Case study: an antibody Fv against an FeS cluster biogenesis domain-containing protein

The target is an FeS cluster biogenesis domain-containing protein from Bacteroidota.

Target sequence: MKITPEASAELEKILRESEKEGAGIRIFSTRGCCGPSIQMDIAPQPGSEDTIITIGNIDFFIEKSLVSTLSSVTLDYGTNGFKLNGLVSPGKCCN

Starting antibody, heavy chain (H:) and light chain (L:), each numbered sequentially from its first residue: VH: EVQLVESGGGLVQPGGSLRLSCAASGFTFSDYDMTWVRQAPGKGLEWVSYIRDNSSLIYYADSVKGRFTISRDNSKNTLYLQMNSLRAEDTAVYYCARHHQDRKYRGLPVWGQGTLVTVSS VL: DIQMTQSPSSLSASVGDRVTITCQASQDVDSKLNWYQQKPGKAPKLLIYDASKLQTGVPSRFSGSGSGTDFTFTISSLQPEDIATYYCQQSLYLEGTFGQGTKVEIK

Co-folded model of the target and the binder:
Amino acid sequence: MKITPEASAELEKILRESEKEGAGIRIFSTRGCCGPSIQMDIAPQPGSEDTIITIGNIDFFIEKSLVSTLSSVTLDYGTNGFKLNGLVSPGKCCN
Amino acid sequence: EVQLVESGGGLVQPGGSLRLSCAASGFTFSDYDMTWVRQAPGKGLEWVSYIRDNSSLIYYADSVKGRFTISRDNSKNTLYLQMNSLRAEDTAVYYCARHHQDRKYRGLPVWGQGTLVTVSS
Amino acid sequence: DIQMTQSPSSLSASVGDRVTITCQASQDVDSKLNWYQQKPGKAPKLLIYDASKLQTGVPSRFSGSGSGTDFTFTISSLQPEDIATYYCQQSLYLEGTFGQGTKVEIK
């Protein structure tokens, strides 16, 4: 997974404002009506099934099942918030 | 002179416990992340555990999770590995190692000489 | 978990030969690959980090290249003191996985 400068700057700001030492950005999946949905949130520590990567000054706690999915993904930030560019299997939602 | 010196290895029965220590000198210990790496006799290197400079992030290999506890005392310049419920497959030379200060590089430029742990009935 | 596969497992070469060792990651590790040398009875020594950067104090005959999943370590002119086992290690994931090692011997 890669990260743009815009996304990096915004995540550093979010983590700094949280004031939680050792916090990282957790990336995980949840079940939605259209299959798996990738979520991103601040977490104080990794989950038991997470792996950890560090890009710049940001720790990402990544659910191990997502490592292959995220290998070709770029995390970006723009006017509509964070975006995961390069996901290879966005399914159609409920028709 | 930058040095890491491991101690606390020895012979222990299966199910036993040992506590390894790694004494650091010649650098500001509290500025560096640390890792334990082990090597079974005649085998390759195996990553064991990592601890951040301020202990805010700790991580374990699945093979030792729940049995080993990494810790550090920055006031004593010492890294620890508490090993519980030891098994024969834990027999190895245990190395402490210091990471690059810049976390983007996470290499291990400094190593101790290792301490031997033998788990045998 | 990420797996690191070295080739060959061992090799024998003459002094002055160019030696090449490859390392393949099971997943993209970007440039986050390190190379270590270990002599019998000694601790490993970092030679190359971030795929191609030479660690301080390491002779320039050692080099590394590659990115993503395929990496190469080269000794441009093998010296007698280079008899050792060489390990690659990915360092993108905090579980810093090592390759199985490549033993280098002199003919």
């Amino acid at each position: 997974m890669k990260i743009t400068p815009e996304a990096s700057a915004e995540l550093e700001k979010i983590l700094r404002e949280s004031e939680k030492e050792g916090a990282g950005i957790r990336i995980f999946s949840t079940r939605g009506c259209c299959g798996p949905s990738i979520q991103m949130d601040i977490a104080p520590q990794p989950g038991s099934e997470d792996t950890i990567i560090t890009i710049g000054n940001i720790d990402f706690f990544i659910e191990k099942s997502l490592v292959s999915t995220l290998s070709s993904v770029t995390l970006d930030y723009g006017t509509n918030g964070f975006k995961l560019n390069g996901l290879v299997s966005p399914g159609k939602c409920c028709n | 002179e930058v040095q890491l010196v491991e101690s606390g290895g020895g012979l222990v029965q299966p199910g036993g416990s040992l506590r390894l220590s790694c004494a650091a000198s010649g650098f500001t210990f509290s500025d560096y992340d640390m890792t334990w790496v082990r090597q079974a006799p005649g085998k390759g290197l195996e990553w064991v555990s990592y601890i951040r400079d301020n202990s805010s992030l700790i991580y374990y290999a699945d093979s030792v999770k729940g049995r080993f506890t990494i810790s550090r005392d920055n006031s004593k310049n010492t890294l620890y590995l508490q090993m519980n419920s030891l098994r024969a497959e834990d027999t190895a030379v245990y190395y402490c190692a210091r990471h690059h200060q810049d976390r983007k590089y996470r290499g291990l430029p400094v190593w101790g000489q290792g301490t031997l742990v033998t788990v045998s009935s | 978990d990420i797996q690191m596969t070295q080739s060959p497992s061992s090799l024998s070469a003459s002094v002055g030969d160019r030696v090449t060792i490859t390392c393949q990651a099971s997943q993209d590790v970007d440039s986050k690959l390190n190379w270590y040398q270990q002599k019998p009875g000694k601790a490993p020594k970092l030679l190359i980090y971030d795929a191609s950067k030479l660690q301080t104090g390491v002779p320039s005959r050692f080099s590394g290249s590659g990115s993503g999943t395929d990496f190469t370590f080269t000794i441009s002119s093998l010296q007698p003191e280079d008899i050792a086992t060489y390990y690659c290690q990915q360092s993108l994931y905090l579980e810093g996985t090592f390759g199985q090692g490549t033993k280098v011997e002199i003919k």

The structures and the changes in binding described here were all computed, the latter from a structure prediction model's confidence in each variant's interface, and none was measured.

The first design carried two light-chain mutations, L:D28Q in CDR-L1 and L:L92A in CDR-L3. The predicted entry for the pair listed its effect on binding as strongly unfavorable, and the starting antibody remained the baseline. There, L:L92 had rested against the target's I53, while L:D28 only grazed the target's S71. The model did not settle on a placement for the variant, so its contacts could not be compared. Alanine offers less hydrophobic surface than leucine, which may have weakened the hold on I53, but the two changes were not separated.

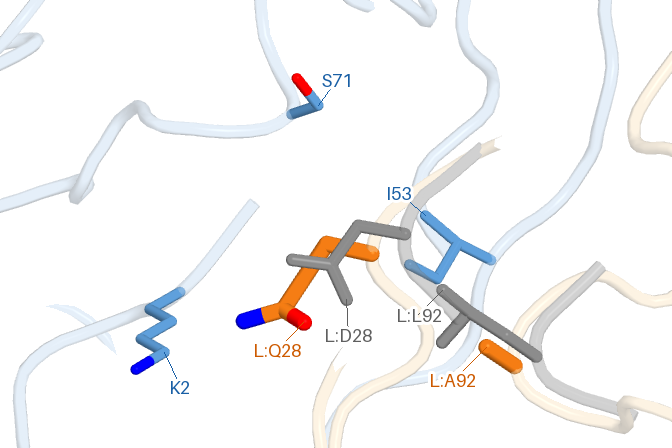
L:L92A and L:D28Q near target residues K2, I53 and S71, with the old side chains in gray, the new ones in orange and the target in blue. The close-ups each come from a single predicted structure, whose polar contacts are dashed; a bond that most other predictions lack is treated as absent in the text.

The second design paired H:L57W in CDR-H2 with H:R106S in CDR-H3. With both in place, the binder was predicted to underperform the baseline, which was kept. H:L57 had sat against the target's P46, I52 and F61. Tryptophan kept those contacts, added G22, Q45 and D59, and formed a hydrogen bond to the backbone of G22. H:R106 had hydrogen-bonded to the target's T54, whereas serine made no steady contact. Since position 57 gained contacts, the shorter serine's loss of T54 is the likelier reason for the decline, though this was not isolated.

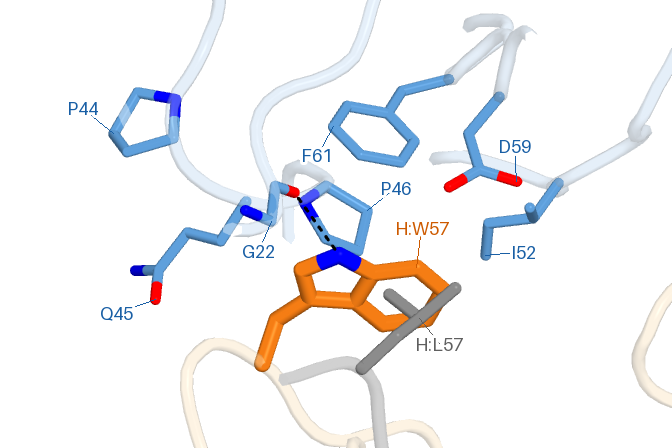
H:L57W beside target residues G22, P44, Q45, P46, I52, D59 and F61.

The third design changed two CDR-H3 residues, H:K104S and H:G107E. Were the binder to take on both, the predicted result would be an improvement in binding, and the pair was carried forward into a new baseline. H:K104 had made no steady contact. The serine came lightly against the target's T54 and G56, and nearby H:R103 also settled against T54. H:E107, like the glycine before it, touched nothing steadily. A small polar side chain probably suits this spot better than a long charged one. The gain came despite some lost contact elsewhere, including that of H:L57 with the target's I52 and F61.

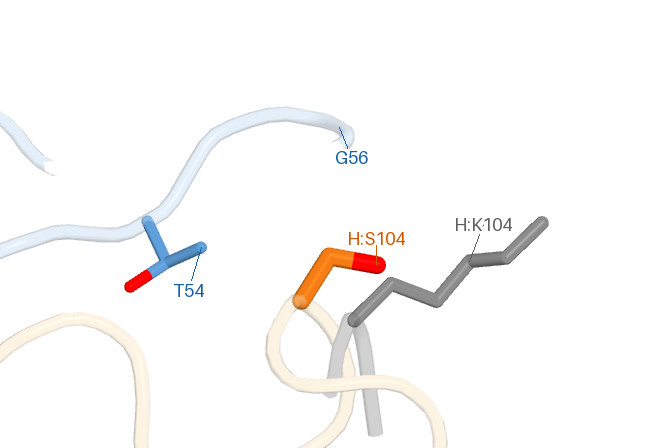
H:K104S near target residues T54 and G56.

The fourth design added H:D53S in CDR-H2 and H:Y105L in CDR-H3. Predicted outcome of the pair: it stabilized the complex with the target, and both mutations joined the baseline. Neither position had a steady contact with the target before or after the change, and no other contact shifted. The contacts therefore do not explain the gain.

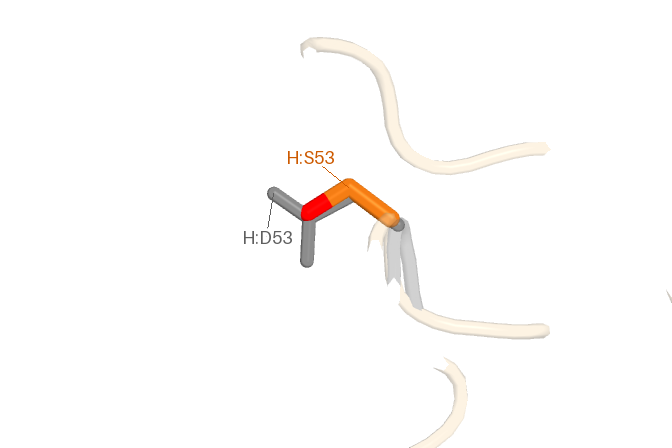
H:D53S in CDR-H2, with no target residue close enough to be drawn.

Another design combined H:Y59R in CDR-H2 with L:L92I in CDR-L3. The predicted entry for this pair listed its effect on binding as strongly unfavorable, and the baseline stood. H:Y59 had hydrogen-bonded to the backbone of the target's D50 and lain against I52. Arginine kept I52 and reached P46, but lost the hydrogen bond. L:I92 still rested on the target's I53, as leucine had. A hydrogen bond from L:E95 to the target's T51 also disappeared. The loss of tyrosine's bond to D50 is a plausible cause, although the isoleucine cannot be cleared.

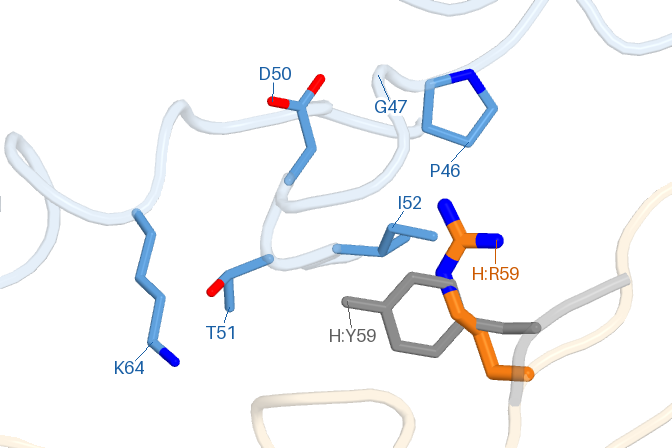
H:Y59R near target residues P46, G47, D50, T51, I52 and K64.

Two neighbors in CDR-L3 changed next, as L:Y93V and L:E95D. With both in place, the binder was predicted to match the baseline, which was left as it was. L:Y93 had lain across the target's T51, I53 and V67. Valine kept the first two and gave up V67. L:D95 preserved the hydrogen bond to T51 that L:E95 had made, as expected of a residue with the same charge. The even result suggests that valine's smaller contact was tolerable in this pairing, or that its cost was offset.

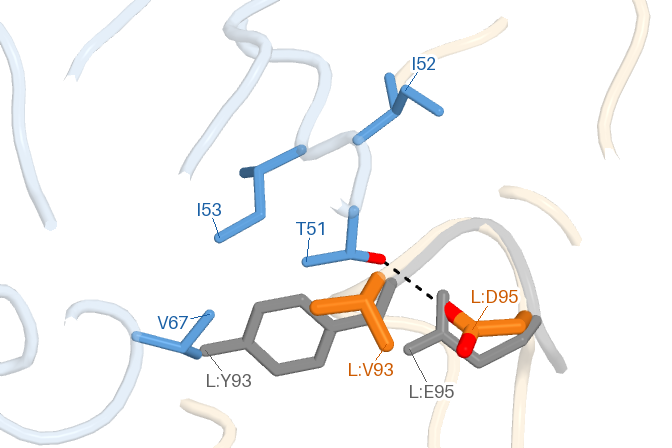
L:Y93V and L:E95D near target residues T51, I52, I53 and V67.

The following design joined H:S56L in CDR-H2 to H:R106Q in CDR-H3. Were the binder to take on both, the predicted result would be a large loss of binding, so neither was kept. H:S56 had lightly touched the target's E21 and G22, and H:R106 had held its hydrogen bond to T54. The variant's placement was too uncertain for its new contacts to be read. Leucine brings a greasy side chain toward the charged E21, a likely mismatch, but the change at H:R106 may have mattered as much.

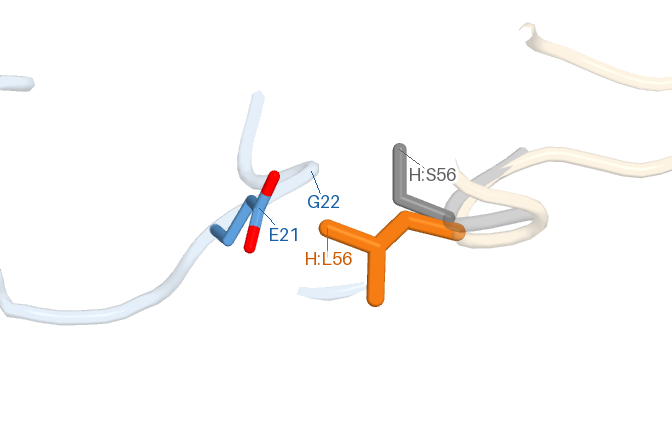
H:S56L laid onto the earlier design's pose, near target residues E21 and G22.

A further design paired H:H100G in CDR-H3 with L:E95P in CDR-L3. Predicted outcome of the pair: it stabilized the complex with the target, and both mutations entered the baseline. H:100 had no steady contact as either residue. L:P95 gave up the hydrogen bond that glutamate had made to the target's T51, but the backbone of neighboring L:L94 formed one to T51 instead. H:L57 also regained contact with I52, and H:Y59 reached T51. Proline, being rigid, may have helped hold the loop in a favorable shape, though the glycine's share is unknown.

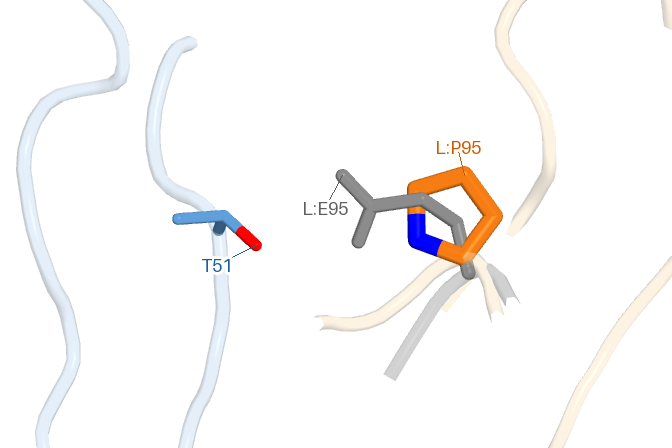
L:E95P near target residue T51.

With that baseline, H:Y59H in CDR-H2 was tried together with L:Y93L in CDR-L3. The predicted entry for the two listed their effect on binding as strongly unfavorable, and the baseline was retained. H:Y59 had hydrogen-bonded to the backbone of the target's D50 and touched D50, T51 and I52. Histidine kept only I52. L:L93 kept only I53, losing T51 and V67, and the salt bridge between L:D1 and the target's K64 was lost too. Both replacements are smaller than tyrosine, which probably explains part of the lost contact.

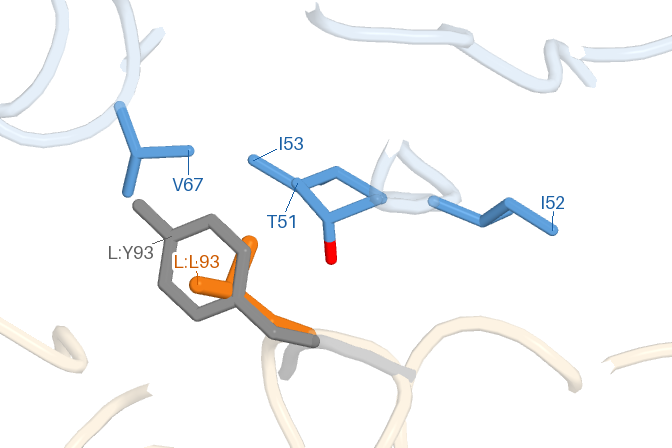
L:Y93L near target residues T51, I52, I53 and V67.

Two CDR-H2 mutations, H:N54Y and H:L57V, made up another design. With both in place, the binder was predicted to fall far short of the baseline, which did not change. H:N54 had hydrogen-bonded to the target's E21, while tyrosine merely brushed it. H:V57 held on to F61 but lost P46 and I52. Valine is shorter than leucine and probably could not cover the same hydrophobic patch. The two losses occurred together, so their shares are unknown.

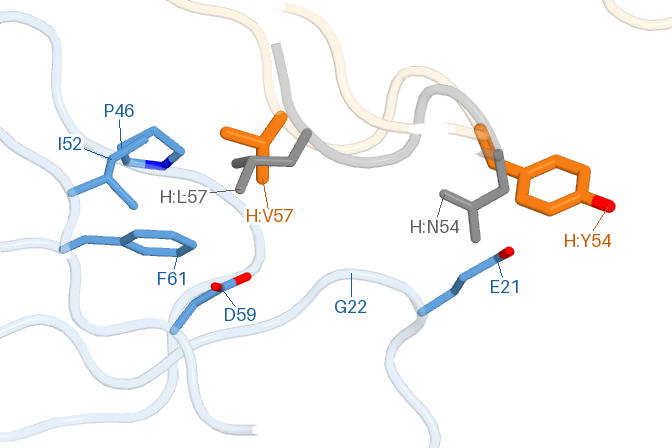
H:L57V and H:N54Y near target residues E21, G22, P46, I52, D59 and F61.

The next pairing was H:L57I in CDR-H2 with L:Y93W in CDR-L3. Were the binder to take on both, the predicted result would be a loss of binding, and the baseline was kept. Isoleucine, like valine, touched F61 but not P46 or I52. Tryptophan kept all of tyrosine's contacts, with T51, I53 and V67, and added I62. The salt bridge from L:D1 to the target's K64 was lost. Isoleucine is as hydrophobic as leucine but differently branched, so shape probably mattered at H:57.

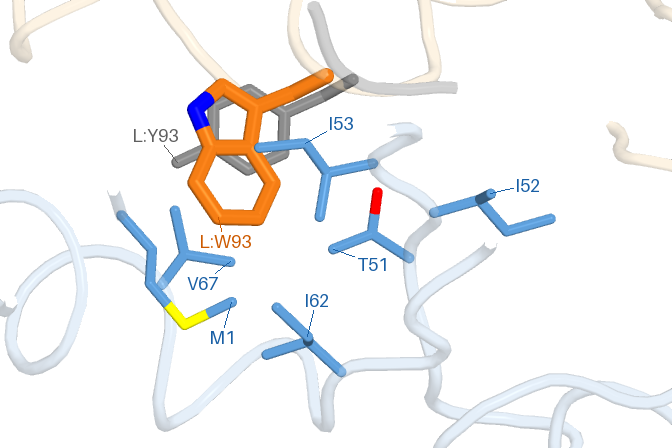
L:Y93W near target residues M1, T51, I52, I53, I62 and V67.

H:R103D in CDR-H3 was then combined with L:Y93F in CDR-L3. Predicted outcome of the pair: it destabilized the complex with the target, and the baseline was unchanged. Aspartate made the same slight contact with the target's T54 as arginine had, despite its opposite charge. Phenylalanine, which lacks only tyrosine's hydroxyl, still covered T51, I53 and V67. H:Y59 lost its contact with T51, but this small shift hardly accounts for the decline, which the contacts leave mostly unexplained.

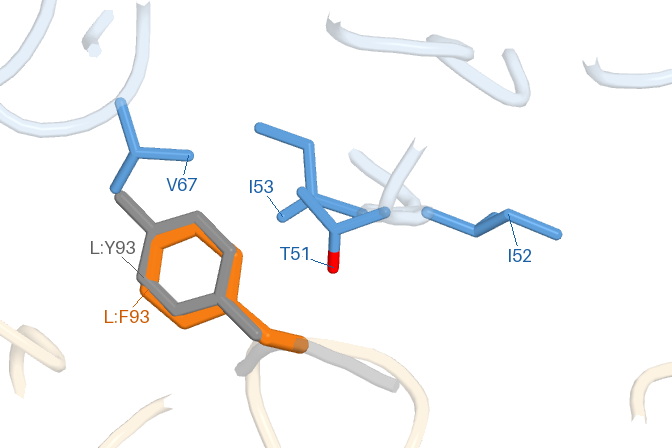
L:Y93F near target residues T51, I52, I53 and V67.

H:L57Q in CDR-H2 was tested with L:Q27F in CDR-L1. The predicted entry for this pair listed its effect on binding as strongly unfavorable, and the baseline held. Glutamine formed hydrogen bonds to the target's D59 and to the backbone of G22, yet it kept only F61 of leucine's hydrophobic contacts. L:F27 still rested on V67 and S68, as L:Q27 had. A polar side chain was probably a poor substitute beside P46 and I52, even with new hydrogen bonds.

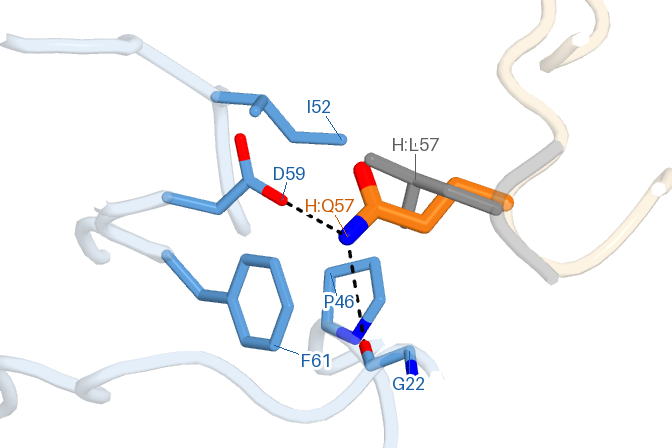
H:L57Q near target residues G22, P46, I52, D59 and F61.

H:R106V in CDR-H3 was joined with L:Y93W in CDR-L3. With both in place, the binder was predicted to underperform the baseline by a wide margin, and the baseline remained. Tryptophan again kept tyrosine's contacts and added I62. Valine, which cannot form a side-chain hydrogen bond, lost the one to the target's T54. That loss is the most visible candidate for the decline, although H:R103 moved against T54 and L:Q27 gained a hydrogen bond to the backbone of S68.

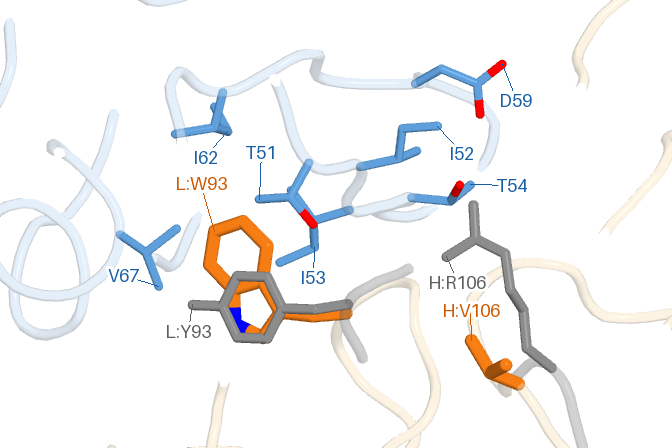
L:Y93W and H:R106V near target residues T51, I52, I53, T54, D59, I62 and V67.

Two CDR-H3 mutations, H:S104F and H:R106T, were also tried together. Were the binder to take on both, the predicted result would be a large loss of binding, and the baseline stayed in place. Phenylalanine pressed more firmly on the target's T54 than serine had, but lost G56. H:T106 made no steady contact, so the hydrogen bond to T54 was gone. Threonine is polar but much shorter than arginine, and probably could not reach.

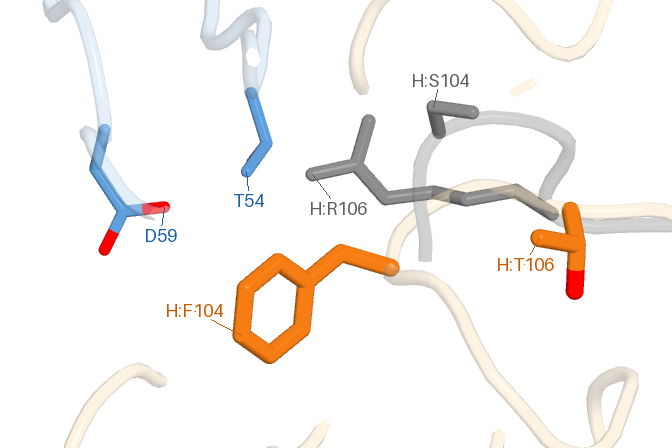
H:S104F and H:R106T near target residues T54 and D59, with the earlier binder laid onto the new pose.

The best design overall was therefore the baseline carrying H:D53S, H:H100G, H:K104S, H:Y105L, H:G107E and L:E95P, predicted to bind far better than the starting antibody.

Final sequence: VH: EVQLVESGGGLVQPGGSLRLSCAASGFTFSDYDMTWVRQAPGKGLEWVSYIRSNSSLIYYADSVKGRFTISRDNSKNTLYLQMNSLRAEDTAVYYCARHGQDRSLRELPVWGQGTLVTVSS VL: DIQMTQSPSSLSASVGDRVTITCQASQDVDSKLNWYQQKPGKAPKLLIYDASKLQTGVPSRFSGSGSGTDFTFTISSLQPEDIATYYCQQSLYLPGTFGQGTKVEIK

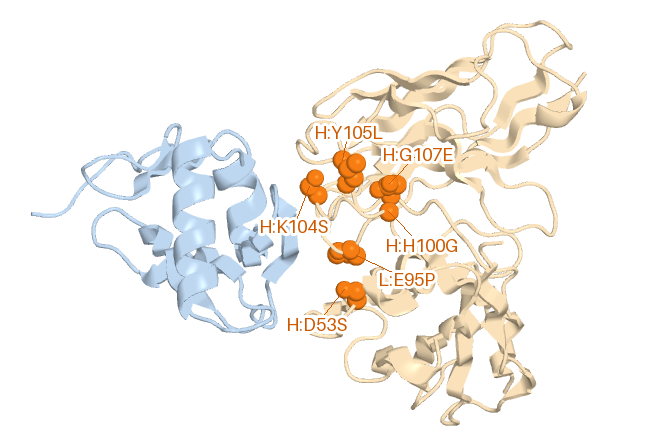
The whole final complex, target in pale blue and binder in pale orange, with the side chains that differ from the start as orange spheres.

Taken together, the predictions favor a binder that keeps a hydrophobic center and surrounds it with polar and charged partners. At H:57, leucine covered the target's P46, I52 and F61, and every design that replaced it was predicted to be worse, even when tryptophan or glutamine added contacts. H:59 favors tyrosine, whose hydrogen bond to the backbone of D50 was lost with arginine and histidine. H:106 favors arginine for its hydrogen bond to T54; serine, glutamine, valine and threonine all came with predicted losses. Each of these mutations had a partner, so none of the lessons is fully isolated.

L:93 is less clear. Tyrosine was never bettered, but valine came with an even result when paired with L:E95D, so an aromatic ring may not be essential. L:92 favors leucine against I53, with the same caution about partners. Around the edge, H:R52 paired with the target's D59, H:N54 with E21, and H:D62 and L:D1 with K64, a pattern of matched charge and polarity worth preserving. Small serines at H:56 and H:104 are favored over bulky hydrophobic residues, and proline at L:95 is worth keeping. Gains also came with mutations that never touched the target, so a lack of contact does not make a position unimportant.